# Reshaping a nanobody against an FMN-binding domain protein

The nanobody covers a largely hydrophobic helical face, with a neighboring strand and loop, on an FMN-binding domain protein from Fusobacteriaceae.

Target: MRKIDKIRRLGVVLFICSGIFTGFYEMATVLPEFKGKGQGFSGEVSVKVSMSGDEIKNIMVTSHGDTPEIAQMAIDNIIPEIIITQSIEVDDIGGATYTSRGIKEAVGNAIEKSKLL

Starting nanobody: QVQLQESGGGLVQAGGSLKLSCTASGLTISDYTLGWFRQIARKKREFVASIGIIDDRTNYLDSVKGRFIISRDDAKNTLYLQMNSLKPEDTAVYYCAAVGLISGSPGNEATMYWGQGTQVTVSS

Computed backbone of the complex, before any changes:
């Protein structure tokens, strides 16, 4: 709901030279975002996943309850790996197994929601 | 200004080998997950291989596993793809890519950079 309203507010910003409309469009594009949740070591891991069709464009970890430095190690490695492979079927990060699984579960949860559109 | 520049593409006979290079400027490749993609005309871009930040973790497209080897030289800021036992099906434009989290970005937002592409043509 709110993401659709956000898209409508930002969806069309046209920078058009008068009389040259057919030559140039500049449109502010907001990709759909899907929230997902998973179980980390000490609490819930929450993500927002930006999608373009079936393609994952970005993943933001919005919250977690795990040890900051260990969680950051998982985030810094798992997120880029998921994005470049387009798959959550990536190995856990050694020393951050539960955070890694929480992130993968959360991203999978978000992707499943994107398929309901 | 981040730039990724591929080189080493060309024409090769089936069964031959090529080594692609991707030299980065404006970023330090040791901070990024790196990969190679390929695109055949009128098809979507296909993942080929990746190499991670920790322990040089690698992933490969099944059809290239055992034939292609991804590697990197952090001192030269260069990513490589050694392509062996090439097949006509490997004919494509090959792109390098880098993915990393923006330092200091709220929520650890990821950024992806692409190279310009280099043509690889494998003749029968």
């Amino acid at each position: 709901m709110r993401k659709i309203d956000k898209i409508r507010r930002l969806g069309v910003v046209l920078f058009i030279c008068s009389g040259i409309f057919t030559g140039f469009y500049e449109m502010a594009t907001v990709l759909p975002e899907f929230k997902g949740k998973g179980q980390g070591f000490s609490g819930e891991v929450s993500v927002k996943v930006s999608m373009s069709g079936d393609e994952i464009k970005n993943i933001m970890v919005t919250s977690h309850g795990d040890t900051p430095e260990i969680a950051q190690m998982a985030i810094d490695n798992i997120i880029p790996e998921i994005i470049i492979t387009q798959s959550i079927e990536v190995d856990d990060i050694g020393g951050a197994t539960y955070t890694s699984r929480g992130i993968k579960e959360a991203v999978g949860n978000a992707i499943e929601k994107s398929k309901l559109l | 200004q981040v730039q990724l520049q591929e080189s080493g593409g060309g024409l090769v006979q089936a069964g031959g080998s090529l080594k692609l290079s991707c030299t980065a400027s404006g970023l330090t490749i040791s901070d990024y997950t790196l990969g190679w993609f390929r695109q055949i005309a009128r098809k979507k871009r296909e993942f080929v291989a990746s190499i991670g930040i920790i322990d040089d973790r690698t992933n490969y497209l099944d059809s290239v596993k055992g034939r292609f080897i991804i590697s990197r030289d952090d001192a030269k800021n260069t990513l490589y793809l050694q392509m062996n036992s090439l097949k006509p099906e490997d004919t494509a434009v090959y792109y390098c890519a880098a993915v990393g989290l923006i330092s200091g970005s709220p929520g650890n937002e990821a950024t992806m950079y692409w190279g310009q592409g280099t043509q690889v043509t494998v003749s029968s």

Every structure and outcome here is a model's prediction, with nothing measured in a laboratory. Numbering runs sequentially along each chain, without an antibody scheme. Each variant is built from and compared with the best design so far, the incumbent.

## Arginine in place of Ile102, glutamine in place of Asn108

Problem: In CDR3, Ile102 has no steady target contact, and Asn108 grazes target Ile59 and Gln72. True or false: these replacements change predicted binding very little.

Solution: False; predicted binding improves, and both are carried forward. Arg102 finds no steady partner and Gln108 only brushes target Ile59 and Met60, so the contacts neither explain the gain nor assign credit.

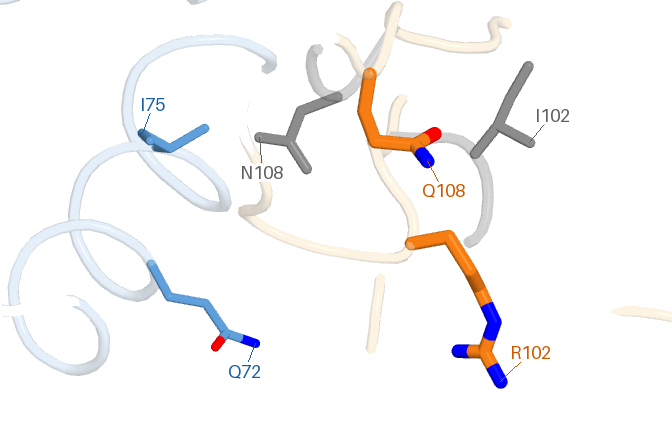
Arg102 and Gln108 near target Gln72 and Ile75, with old side chains gray, new ones orange and target residues blue. Here and below, any dashes link polar atoms that lie close in one sampled model; only those that persist from model to model count as bonds in the text.

## Tryptophan in place of Glu109

Problem: Glu109 in CDR3 rests against target Met60. Would tryptophan be expected to raise or lower binding?

Solution: Raise it, most likely, and this variant becomes the incumbent. Trp109 spreads across target Glu33, Lys48, Ser50, Asn58, Ile59 and Met60. Its broad ring probably buries strand surface that glutamate leaves exposed.

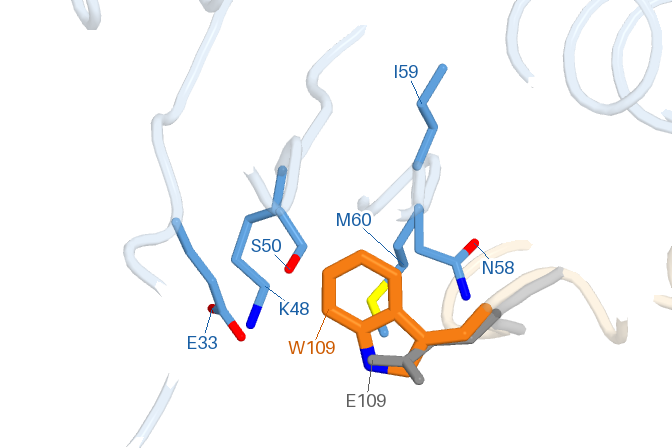
Tryptophan in place of Glu109, with target Glu33, Lys48, Ser50 and Asn58 to Met60.

## Isoleucine in place of Ala110

Problem: The backbone of Ala110 in CDR3 hydrogen-bonds to target Asn58. Tighter or looser binding with isoleucine?

Solution: Looser, by prediction, so alanine stays. Ile110 touches target Asn58 and Ile83, but the hydrogen bond disappears, as does a backbone bond between binder Gly107 and target Val61. Trp109 also loses target Glu33 and Lys48. The bulk probably pushes the loop off the strand.

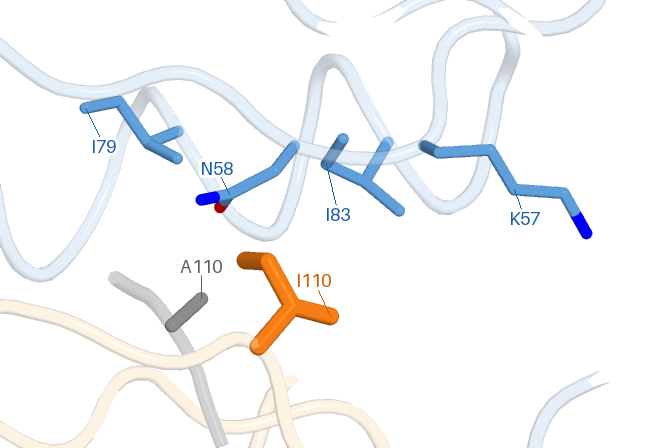
Isoleucine in place of Ala110, with target Lys57, Asn58, Ile79 and Ile83.

## Glutamate in place of Gly35, proline in place of Ala110

Problem: Gly35 in CDR1 skims target Ile84, while Ala110 bonds to target Asn58. Briefly: this pair and predicted binding?

Solution: It impairs it greatly, and the incumbent stands. The variant cannot be placed reliably on the target. Glutamate may bury a charge, and proline lacks a backbone amide hydrogen to donate, but neither effect is isolated.

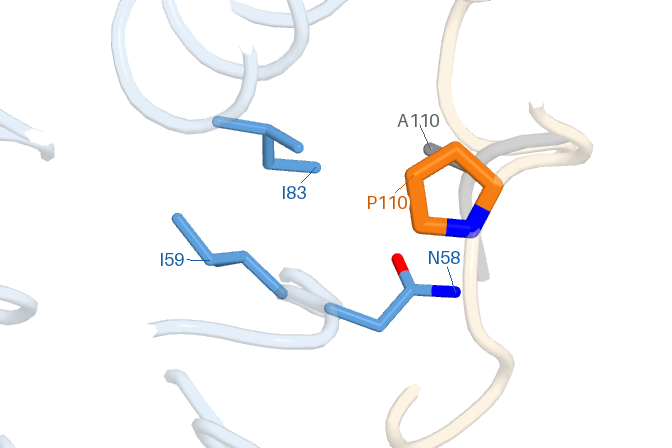
Proline in place of Ala110, overlaid on the earlier design's pose, with target Asn58, Ile59 and Ile83.

## Asparagine in place of Ser103

Problem: Ser103 in CDR3 lightly touches target Gln72 and Asp76. How does asparagine look for binding?

Solution: Unremarkable, with predicted binding about unchanged; serine stays. Asn103 brushes the same residues, suggesting a peripheral position. A new bond from the backbone of binder Gly104 to target Asp76 brings no evident benefit.

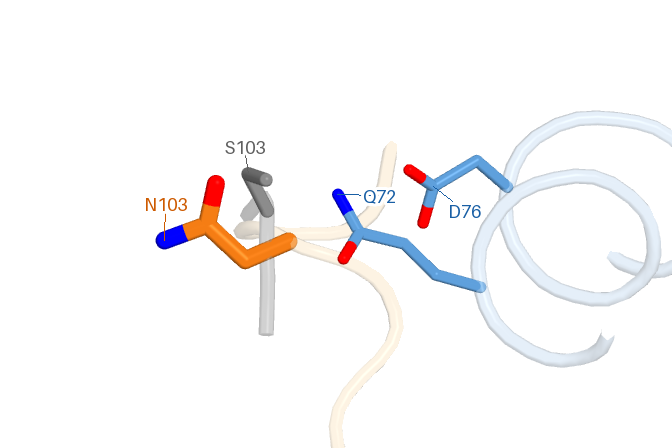
Asparagine in place of Ser103, with target Gln72 and Asp76.

## Histidine in place of Asn59

Problem: Asn59 in CDR2 hydrogen-bonds to target Glu81 and lies against target Thr85. Does histidine make the association less stable?

Solution: No, modelled stability is about the same, and asparagine remains. His59 keeps the threonine contact but loses the bond. Binder Thr33 and Arg57 now press against target Glu81, perhaps compensating.

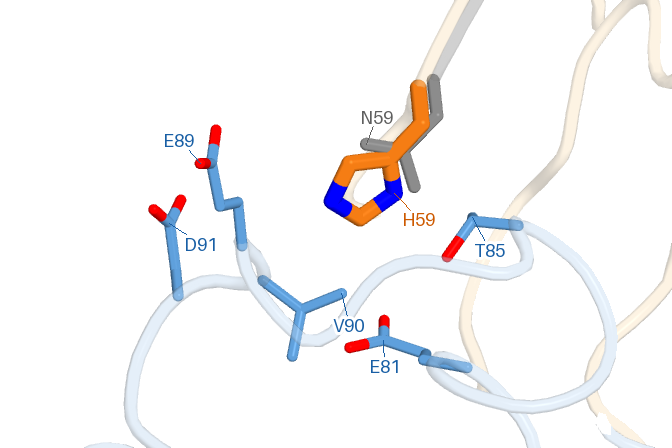
Histidine in place of Asn59, with target Glu81, Thr85 and Glu89 to Asp91.

## Glycine in place of Pro106

Problem: Pro106 in CDR3 grazes target Val61, Thr62 and His64. True or false: glycine changes predicted binding very little.

Solution: True, so proline stays. Gly106 skims target Met60. Among other adjustments, binder Gln108 gains a hydrogen bond to target Gln72 while binder Gly107 loses its bond to target Val61. Gains and losses may cancel.

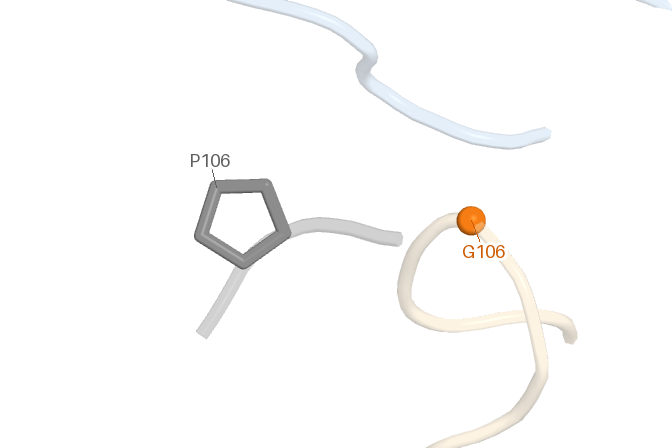
Glycine in place of Pro106, with the old binder overlaid on the new pose and no target residue near enough to draw.

## Tyrosine in place of Ile54

Problem: Ile54 in CDR2 contacts target Asn77. Would tyrosine be expected to raise or lower binding?

Solution: Neither, most likely, and the incumbent holds. Tyr54 meets target Met73, Asp76 and Asn77, hydrogen-bonding to the aspartate and, through its backbone, the asparagine. These bonds may merely repay the cost of displacing water.

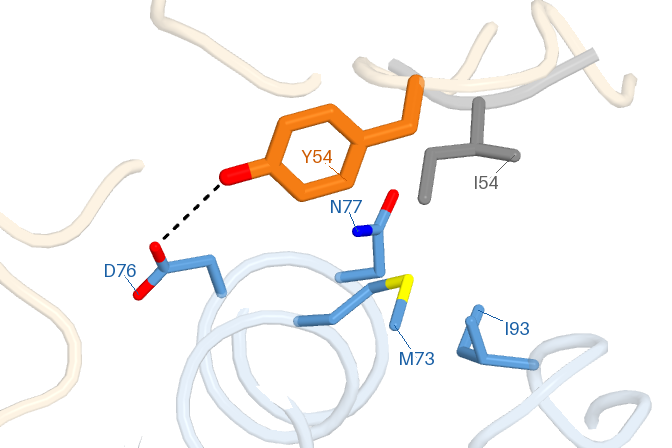
Tyrosine in place of Ile54, with target Met73, Asp76, Asn77 and Ile93.

## Phenylalanine in place of Trp109

Problem: Trp109 covers the target's strand surface around Lys48 and Met60. Tighter or looser binding with phenylalanine?

Solution: Looser, as modelled, so tryptophan stays. Phe109 retains only target Asn58. An aromatic ring alone seems insufficient; the patch apparently needs tryptophan's reach.

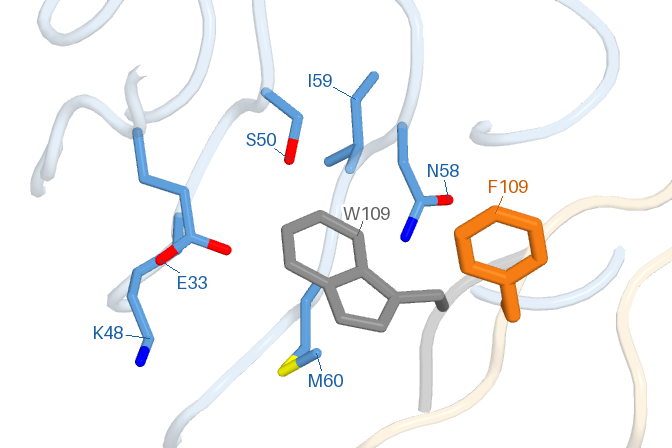
Phenylalanine in place of Trp109, with target Glu33, Lys48, Ser50 and Asn58 to Met60.

## Tyrosine in place of Arg57, tryptophan in place of Arg102

Problem: Arg57 in CDR2 forms a salt bridge with target Glu81 and hydrogen-bonds to the backbone of target Asp91 and Asp92. Arg102 has no steady partner. Briefly: this pair and predicted binding?

Solution: It impairs it severely, and both arginines stay. Tyr57 contacts target Asn77, Glu81, Asp91 and Ile93, keeping the Asp91 bond but losing the salt bridge and the Asp92 bond. Trp102 remains unengaged, and the pose shifts. Lost charge pairing is a plausible cause, though either replacement could contribute.

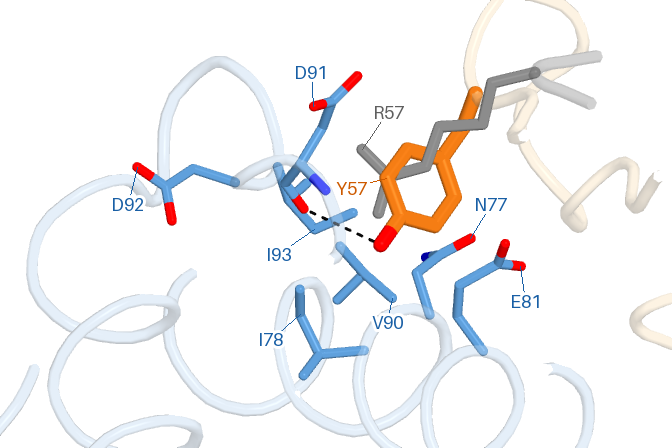
Tyrosine in place of Arg57, with target Asn77, Glu81 and Val90 to Ile93.

## Valine in place of Leu101

Problem: Leu101 in CDR3 nestles against target Ile75 and Ile79. How does valine look for binding?

Solution: Unremarkable, with little predicted change; leucine remains. Val101 keeps both partners and adds target Pro80, so either aliphatic side chain seems to suit this hydrophobic patch.

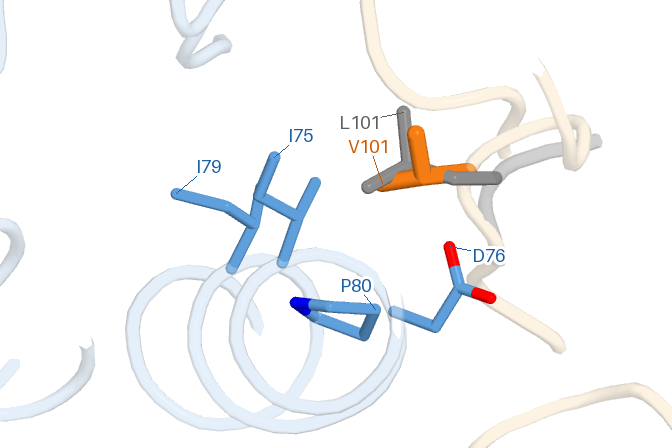
Valine in place of Leu101, with target Ile75, Asp76, Ile79 and Pro80.

## Glycine in place of Asp55

Problem: Asp55 in CDR2 makes no lasting target contact. Does glycine make the association less stable?

Solution: No, the predicted association becomes more stable, and this variant is the new incumbent. Gly55 also lacks a partner, but binder Arg57 now reaches target Ile93. The effect is presumably indirect: glycine may ease the loop's turn or remove repulsion from an acidic surface.

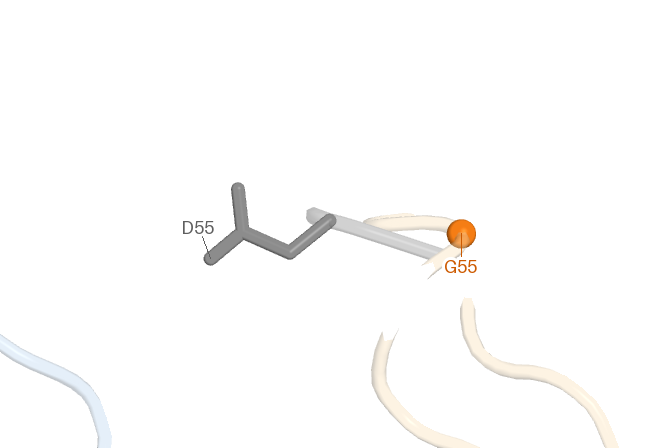
Glycine in place of Asp55, with the old binder overlaid on the new pose and no target residue near enough to draw.

## Leucine in place of Ile53

Problem: Ile53 in CDR2 just reaches target Asp76 and Asn77. True or false: leucine changes predicted binding very little.

Solution: True, and isoleucine stays. Leu53 sits more closely against both residues, but hydrocarbon probably gains little from such polar partners.

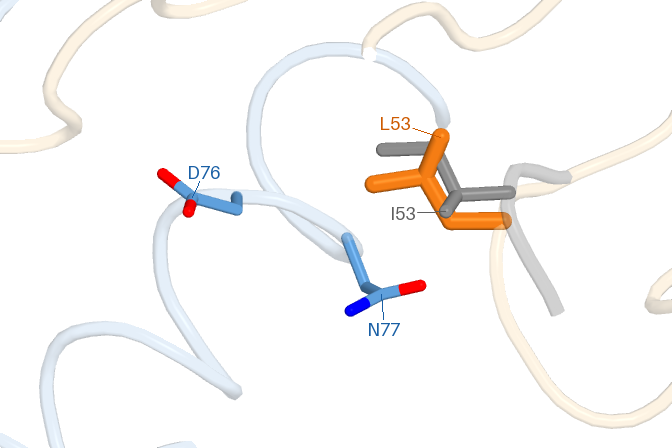
Leucine in place of Ile53, with target Asp76 and Asn77.

## Leucine in place of Gly100, asparagine in place of Ser103

Problem: In CDR3, Gly100 brushes target Pro80, and Ser103 brushes target Gln72 and Asp76. Would the pair be expected to raise or lower binding?

Solution: Lower it, most likely by a lot, so neither is kept. Neither new residue holds a steady contact, the pose shifts, Gly107 loses its bond to target Val61, and Trp109 loses target Glu33 and Lys48. Since Asn103 alone is tolerated in an earlier incumbent, suspicion falls on leucine distorting the loop.

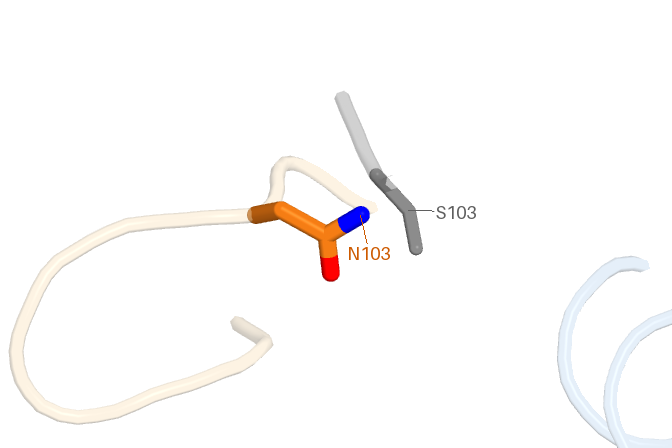
Asparagine in place of Ser103, with the old binder overlaid on the new pose and no target residue near enough to draw.

## Threonine in place of Val99

Problem: Val99 in CDR3 sits against target Pro80, Ile83 and Ile84. Tighter or looser binding with threonine?

Solution: Looser, by prediction, and valine stays. Thr99 keeps target Pro80 and Ile84 but loses Ile83. The shapes are similar, so the likely cost is a hydroxyl in hydrophobic surroundings.

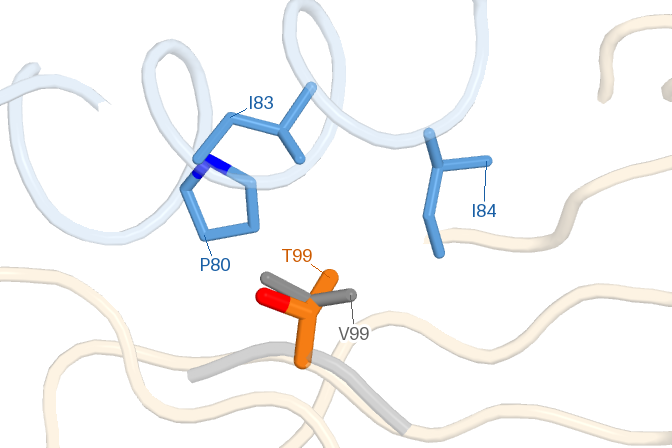
Threonine in place of Val99, with target Pro80, Ile83 and Ile84.

## What this target wants from a binder

The best design carries Gly55, Arg102, Gln108 and Trp109. Its predicted binding is far better than the starting nanobody's, and its interface is modelled with confidence.

Final nanobody: QVQLQESGGGLVQAGGSLKLSCTASGLTISDYTLGWFRQIARKKREFVASIGIIGDRTNYLDSVKGRFIISRDDAKNTLYLQMNSLKPEDTAVYYCAAVGLRSGSPGQWATMYWGQGTQVTVSS

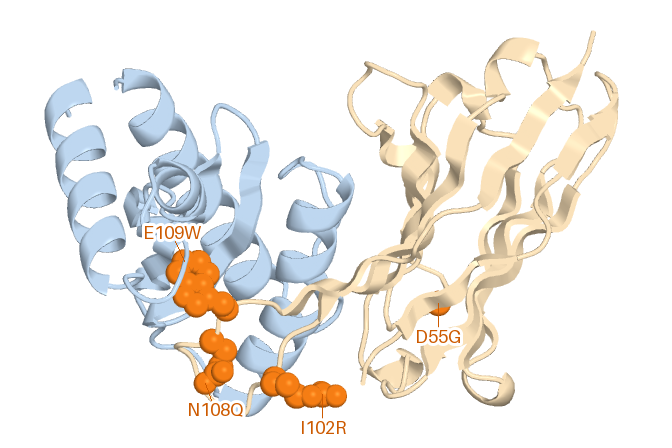
The final complex, with the target pale blue, the binder pale orange and side chains that differ from the start as orange spheres.

On the target's helical face, from Ile75 to Thr85, the predictions favor hydrophobic cover: valine at binder position 99 and leucine or valine at 101, alongside the untested Thr33, Phe37 and Phe47. On the strands they favor a broad tryptophan at 109, flanked by backbone bonds from binder Gly107 and Ala110 to target Val61 and Asn58. Near target Glu81, Asp91 and Asp92, they favor glycine over aspartate at binder position 55 and, less certainly, arginine at 57.

They argue against a polar side chain at 99, a smaller ring at 109, and bulk at 110 or, probably, 100. Extra contacts from binder positions 53 and 54 at the polar rim bring no clear predicted gain.